Client: What surface does this minibinder cover? The target is a DUF5069 domain-containing protein from Nitrospiraceae.

Target: MKEDLDKVKQQARDLRDDKEAPRRPREKLAGYALAARALDKCRATLVGWQGEYLSNCPLDQRWLKFAEIDYQEFRAFVATGATDDEVANWIGQHARKRPQSEIDAWNKKEGAVQLS

Starting binder: SREESLQYLKHLAKVIVKTVRQIEILEYLKRKGVNPEEVNELLRMKKRRLIQDLEDFLMVYQNEEFTPEEVTKVVPKEEFELTVRLYKEYLQ

Folding the sequences together gives this model.
């Protein structure tokens, strides 16, 4: 896969100095909580805009482990400059196939703060 | 891993402390009437950042089922106590 960091910049949020924020954990991509947030941090990191956010943090890893997606493969695809729709399609092709009810349960348990 | 999660909590605590200091400075400038529109926007941005970090902290803390004793081995006790206080203030 060929990198296209100019396209990544077109998709990335600039997280430096807290100018923007990554999407919140509950926001879904490809049906998974945490995935949109992981994507925003991954794009920003690829172009040096991560500020003090960390890509492949323990929460990113929980989503990736549930989906059975390797972080470096995910990052390599994101580095091509893929759009949200293209990334969502890639996730759907590479994630472990699961019943929707299992994904919904995981999102509810793992993808949000449980405290009131 | 559990150890990686502890190091992430340590990182988040440092960012939380830094963000709190920034908010304190901005609140002072607001009281002095310095550049009120710019100061208010920066406050919004820093408070948004703080909430982001508190959310990550809590999710990792609950997901790994850490005890306070485990966390304070790598996070200074004062920083952990500040984080807990801010959680109660901002997320409850």
């Amino acid at each position: 896969m060929k990198e296209d960091l100019d396209k990544v910049k077109q998709q990335a949020r600039d997280l430096r100095d807290d100018k923007e924020a990554p999407r919140r954990p509950r926001e879904k991509l490809a049906g998974y909580a945490l995935a949109a947030r992981a994507l925003d941090k991954c794009r920003a990191t690829l172009v040096g805009w991560q500020g003090e956010y960390l890509s492949n943090c323990p929460l990113d890893q929980r989503w990736l482990k549930f989906a059975e997606i390797d972080y470096q493969e995910f990052r390599a695809f994101v580095a091509t400059g893929a759009t949200d729709d293209e990334v969502a399609n890639w996730i759907g092709q590479h994630a472990r196939k699961r019943p929707q009810s299992e994904i919904d349960a995981w999102n509810k348990k793992e993808g949000a703060v449980q405290l009131s | 891993s559990r150890e990686e999660s502890l190091q992430y909590l340590k990182h988040l605590a440092k960012v939380i402390v830094k963000t709190v200091r920034q908010i304190e400075i901005l609140e002072y400038l607001k009281r002095k009437g310095v550049n009120p529109e710019e100061v208010n926007e920066l406050l919004r941005m820093k408070k948004r950042r703080l909430i982001q970090d508190l959310e990550d902290f809590l999710m990792v803390y609950q997901n790994e089922e850490f005890t306070p004793e485990e966390v304070t081995k790598v996070v200074p006790k004062e920083e952990f106590e500040l984080t807990v206080r801010l959680y109660k203030e901002y997320l409850q």

Consultant: It covers a patch of loops and helices, charged at Asp18, Arg24, Arg37, Glu52 and Arg62, and nonpolar at Pro25, Leu54, Leu59 and Val113. The binder meets it mainly with its first two helices. All structures and binding effects here are model predictions, so experiments may disagree.

Client: The starting design is our first reference. After E4R + D56N, is it predicted to bind more or less avidly?

Consultant: Binder Glu4, in helix 1, grazes target Pro58 and Gln61. Binder Asp56, in helix 2, forms a salt bridge with target Arg37 and touches Leu59. Far less avidly, the prediction says, and no reliable pose emerges. Neutral asparagine cannot keep that bridge, though either edit could be responsible.

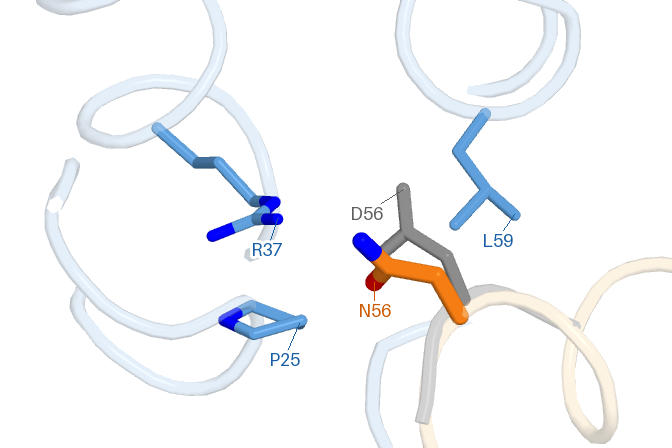
D56N laid onto the reference pose near target Pro25, Arg37 and Leu59, with the old side chain gray, the new orange and the target blue. Dashes in these pictures mark polar contacts in a single prediction; the description keeps to bonds found in a majority of the models.

Client: Is predicted binding gained or reduced with E4D + R48F?

Consultant: Besides Glu4, this changes binder Arg48 in helix 2, which hydrogen-bonds to the backbone of target Asp18 and Lys19 and rests against Glu20 and Ala21. Predicted binding is sharply reduced, with no dependable placement. Phenylalanine cannot donate those bonds, a plausible cause, but its effect isn't isolated.

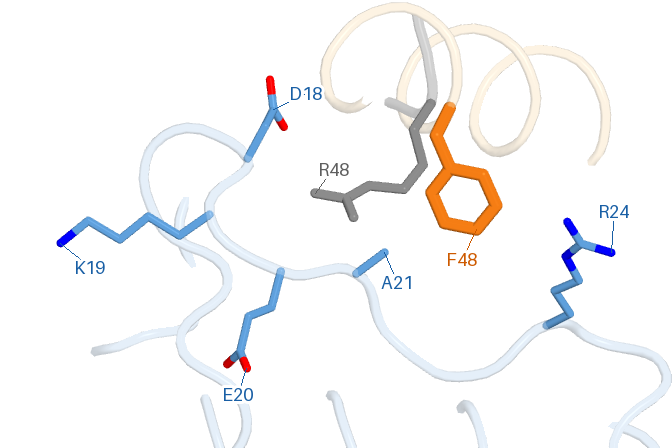
R48F beside target Asp18, Lys19, Glu20 and Ala21.

Client: Is Q52R + L91E something I'd regret ordering, binding-wise?

Consultant: Binder Gln52, in helix 2, hydrogen-bonds to target Arg37; Leu91, in helix 4, has no lasting contact. Probably; modelled binding gets much worse. The new arginine bonds to target Pro22's backbone but sits near Arg24 and Arg37, so repulsion may outweigh that gain. Binder Glu91 only brushes target Arg24.

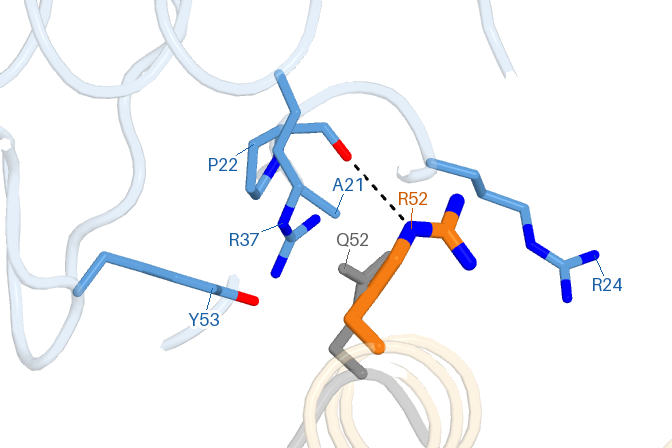
Q52R among target Ala21, Pro22, Arg24 and Arg37.

Client: With R49N + M59R, is it expected to bind more or less avidly?

Consultant: Both sit in helix 2. Binder Arg49 pairs with target Asp18 and lies against Tyr53, while binder Met59 nestles among target Pro25, Leu59 and residues 111 to 113. Much less avidly, it seems from the model, which finds no convincing pose. Losing a salt bridge or pushing charge into a greasy patch could each explain it.

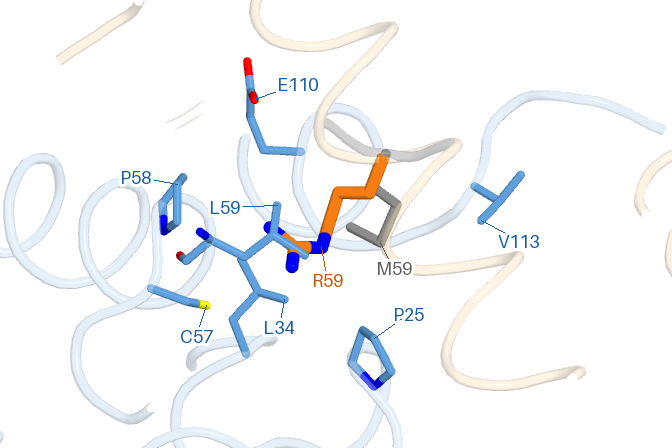
M59R laid onto the reference pose near target Pro25, Leu59 and Val113.

Client: Is modelled binding gained or reduced with R49P alone?

Consultant: This again replaces the binder's partner for target Asp18 and Tyr53. Greatly reduced, by prediction, with the pose unresolved. Proline removes the charge and can also distort a helix, so either could matter.

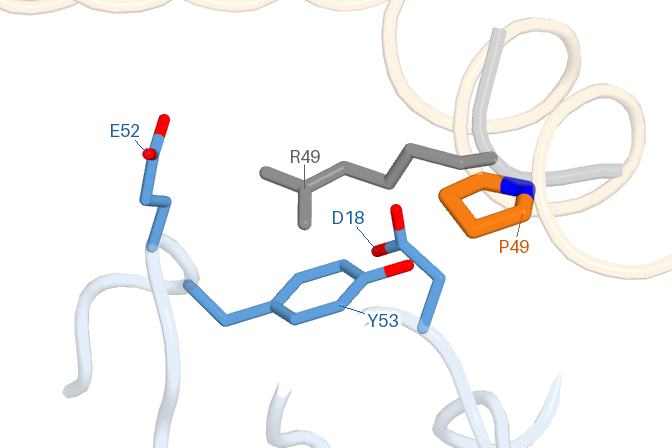
R49P laid onto the reference pose near target Asp18, Glu52 and Tyr53.

Client: Would I regret ordering R49E + N63V?

Consultant: Binder Arg49 bridges to target Asp18, and binder Asn63, farther along helix 2, touches target Arg62. Probably; expected binding falls steeply, leaving no trustworthy pose. Glutamate would face Asp18 with the same charge, which may be enough, so valine can't be judged separately.

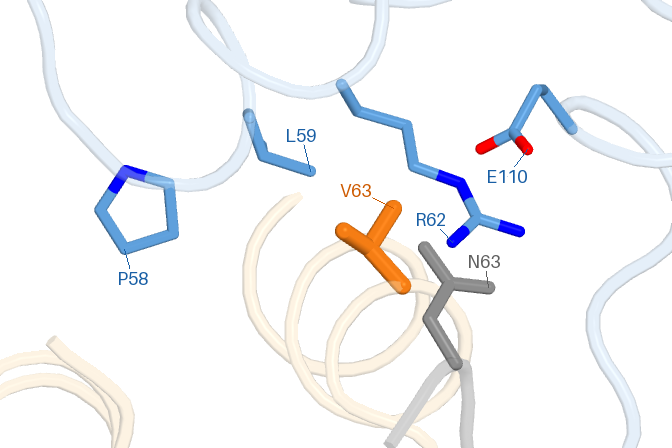
N63V near target Leu59, Arg62 and Glu110.

Client: After R49Y + Q62M, is computed binding more or less avid?

Consultant: Along with Arg49, this replaces binder Gln62 in helix 2, which lies against target Gln114. Far less avid in the model, again without a settled pose. Every Arg49 replacement so far removes the positive charge facing target Asp18, suggesting it matters, although methionine's share is unknown.

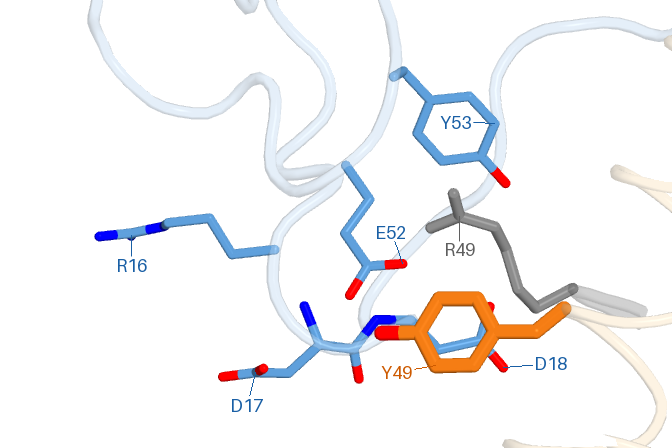
R49Y near target Asp18, Glu52 and Tyr53.

Client: Is expected binding gained or reduced with H11A?

Consultant: Binder His11, in helix 1, hydrogen-bonds to target Glu52's backbone and leans on Leu54. Computed binding is heavily reduced, and no clear pose remains. Alanine has neither a side-chain donor nor much reach, so it presumably gives up both contacts.

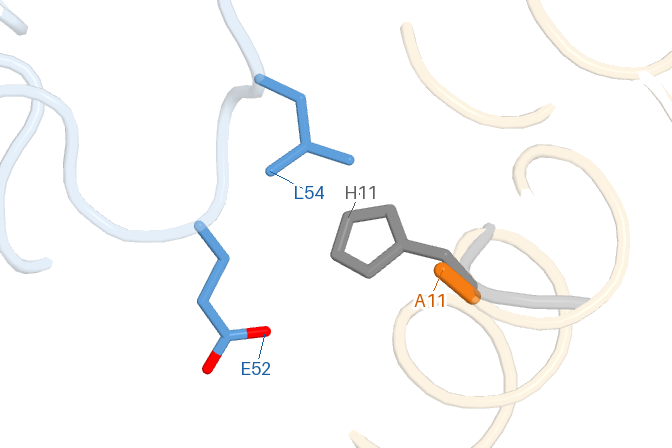
H11A laid onto the reference pose beside target Glu52 and Leu54.

Client: Is E4W an order I'd regret?

Consultant: Binder Glu4 only skims target Pro58 and Gln61. Probably; predicted binding is far worse. Tryptophan does settle against Pro58, so the contacts don't explain the drop. It also cautions against blaming the earlier Glu4 pairs entirely on their other edits.

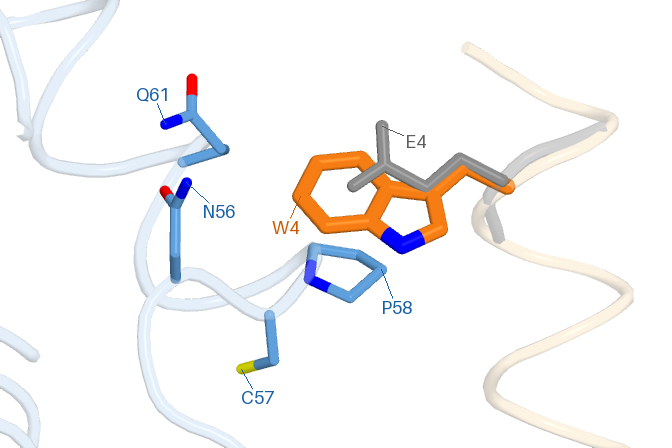
E4W near target Cys57, Pro58 and Gln61.

Client: After N63L, is the binder predicted to hold on more or less avidly?

Consultant: Binder Asn63 touches just target Arg62. More avidly, the model suggests, and this becomes the reference. Leucine keeps that contact and reaches target Glu110 and Val113, though binder Met59 loses target Gly111. Leucine likely suits the valine and the hydrocarbon stems of the two charged residues.

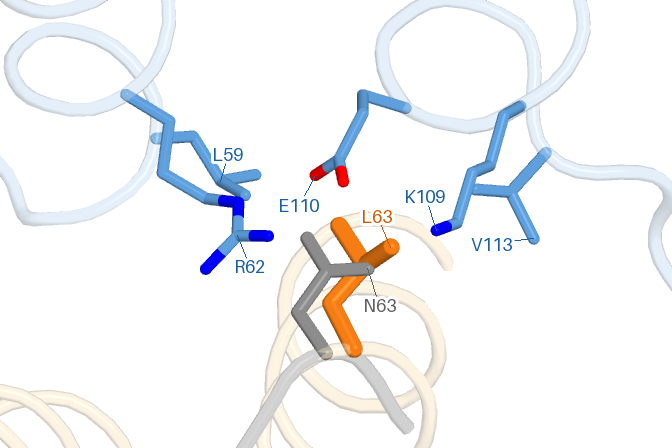
N63L among target Arg62, Glu110 and Val113.

Client: Is computed binding gained or reduced with K18R?

Consultant: Binder Lys18, in helix 1, forms a salt bridge with target Glu52. Neither; predicted binding is about unchanged, so the reference keeps lysine. Arginine makes the same bridge, with some contacts shifting elsewhere. Either positive side chain appears to serve.

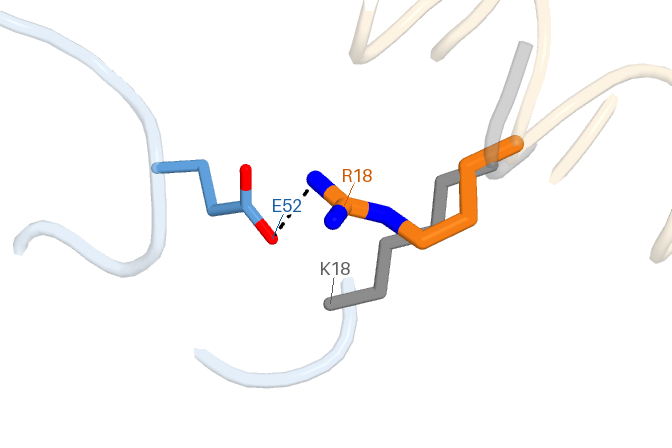
K18R beside target Glu52.

Client: Would I regret Q52A + D53E, binding-wise?

Consultant: In the reference, binder Gln52 hydrogen-bonds to target Arg37 and touches Ala21 and Tyr53; neighboring binder Asp53 has no persistent contact. Probably; modelled binding drops a long way. Alanine touches target Pro22 and Tyr53 and bonds to Arg37 through its backbone, while the glutamate grazes Tyr53. Helix 1 loses contacts with target Pro58 and Leu54 and its bridge to Glu52, so the pair may shift the binder's seating.

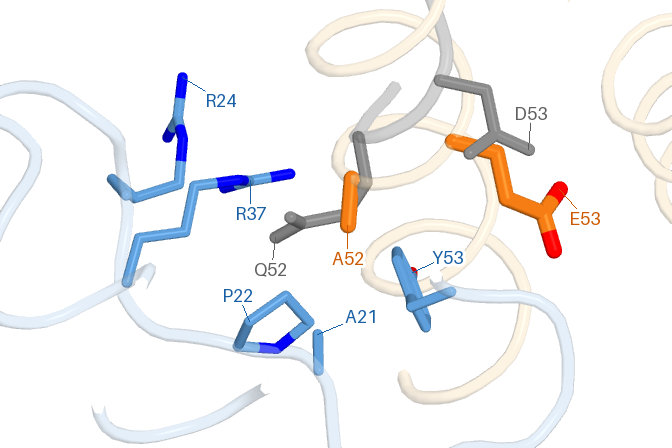
Q52A + D53E near target Pro22, Arg37 and Tyr53.

Client: With H11Y + Q62V, is it predicted to bind more or less avidly?

Consultant: Binder His11 bonds to target Glu52's backbone and touches Leu54; binder Gln62 now only brushes target Val113 and Gln114. More avidly, by prediction, and both edits enter the reference. Tyrosine preserves histidine's contacts, valine sits against Val113, and binder Gln92 gains a bond to target Leu115's backbone. Better nonpolar packing may be why, but neither edit can take the credit alone.

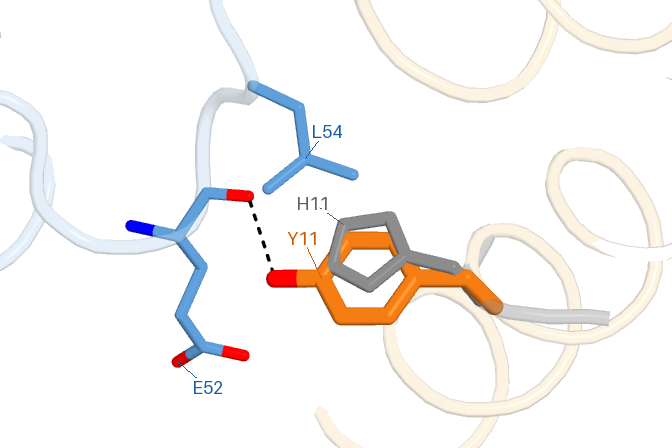
H11Y beside target Glu52 and Leu54.

Client: Is predicted binding gained or reduced with R48A + R49L?

Consultant: Binder Arg48 grips the backbone of target Asp18 and Lys19, and Arg49 bridges to Asp18 while touching Glu52 and Tyr53. Strongly reduced, the model indicates. Alanine makes no stable contact, and leucine touches Asp18 and Tyr53 without a salt bridge. Packing apparently cannot replace the pair's polar hold on this loop.

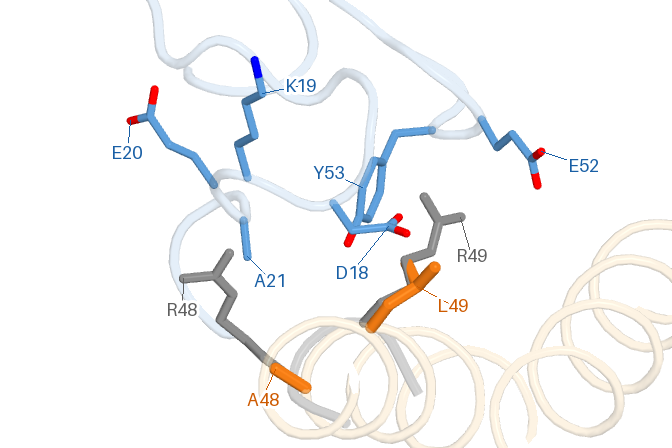
R48A + R49L near target Asp18, Lys19 and Tyr53.

Client: Is Y11F + D56S something I'd regret ordering?

Consultant: Binder Tyr11 bonds to target Glu52's backbone and covers Leu54; binder Asp56 pairs with target Arg37 and touches Leu59. Probably; expected binding gets worse. Phenylalanine keeps Leu54 but lacks the hydroxyl for the bond, and serine scarcely reaches Arg37 or Leu59. Either loss could account for it.

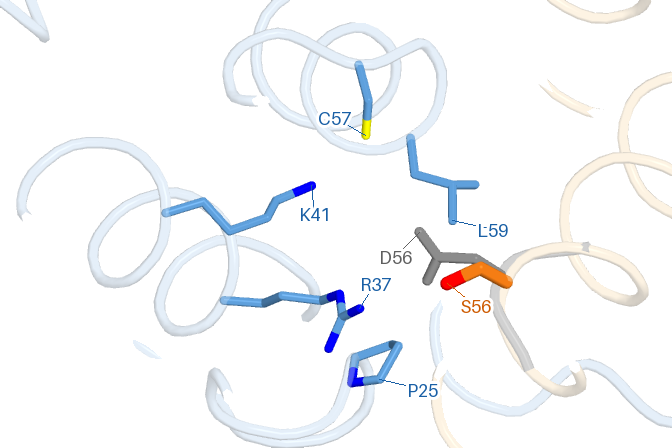
D56S near target Arg37 and Leu59.

Client: After L63D, is modelled binding more or less avid?

Consultant: Binder Leu63 rests against target Arg62, Glu110 and Val113. Less avid, according to the prediction. Aspartate bridges to Arg62, but loses Val113 and sits near the like-charged Glu110, while binder Glu64 loses its own Arg62 bridge. It seems to trade one bridge for another and sacrifice packing.

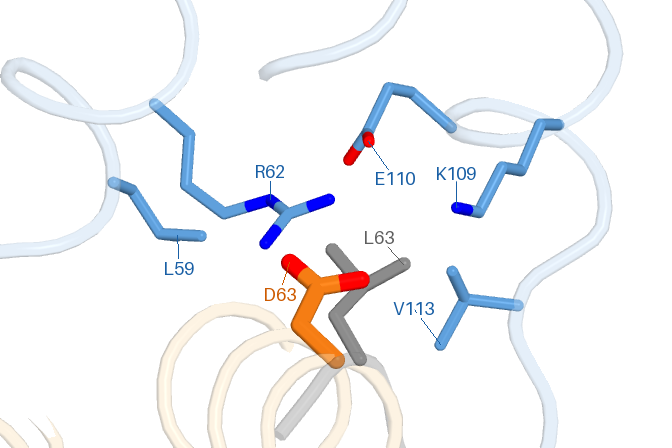
L63D among target Arg62, Glu110 and Val113.

Client: Which design comes out best overall?

Consultant: The one carrying H11Y + Q62V + N63L. Its predicted binding is far better than the starting design's, and its modelled interface is confident.

Final binder: SREESLQYLKYLAKVIVKTVRQIEILEYLKRKGVNPEEVNELLRMKKRRLIQDLEDFLMVYVLEEFTPEEVTKVVPKEEFELTVRLYKEYLQ

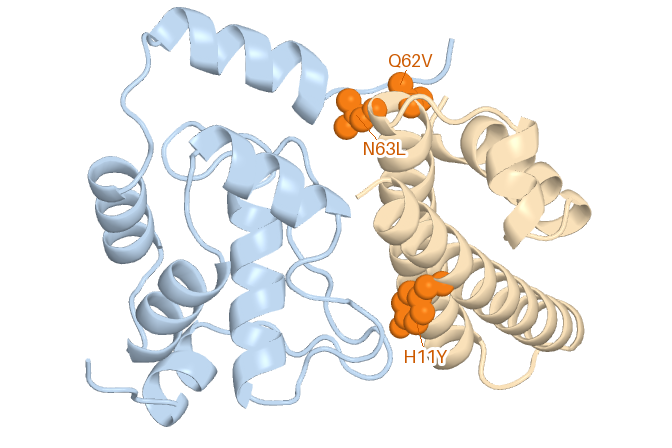
The whole final complex, with the target pale blue, the binder pale orange and side chains that differ from the start as orange spheres.

Client: So what does this target want from a binder?

Consultant: The predictions favor a helix 2 that matches charges, then presents a nonpolar face. Keep binder Arg48 and Arg49 at the target's Asp18 loop, and neutral Gln52 and acidic Asp56 facing target Arg37. Beyond them, Met59, Val62 and Leu63 gather around target Val113. Much of this rests on paired edits, though Leu63's predicted benefit stands alone.

On helix 1, they favor a ring with a hydrogen-bond donor at position 11, for target Leu54 and Glu52's backbone, and accept lysine or arginine at 18. They argue against alanine at 11, tryptophan at 4, replacing Arg49, putting charge at 59 or 63, and bringing positive charge near target Arg24 and Arg37.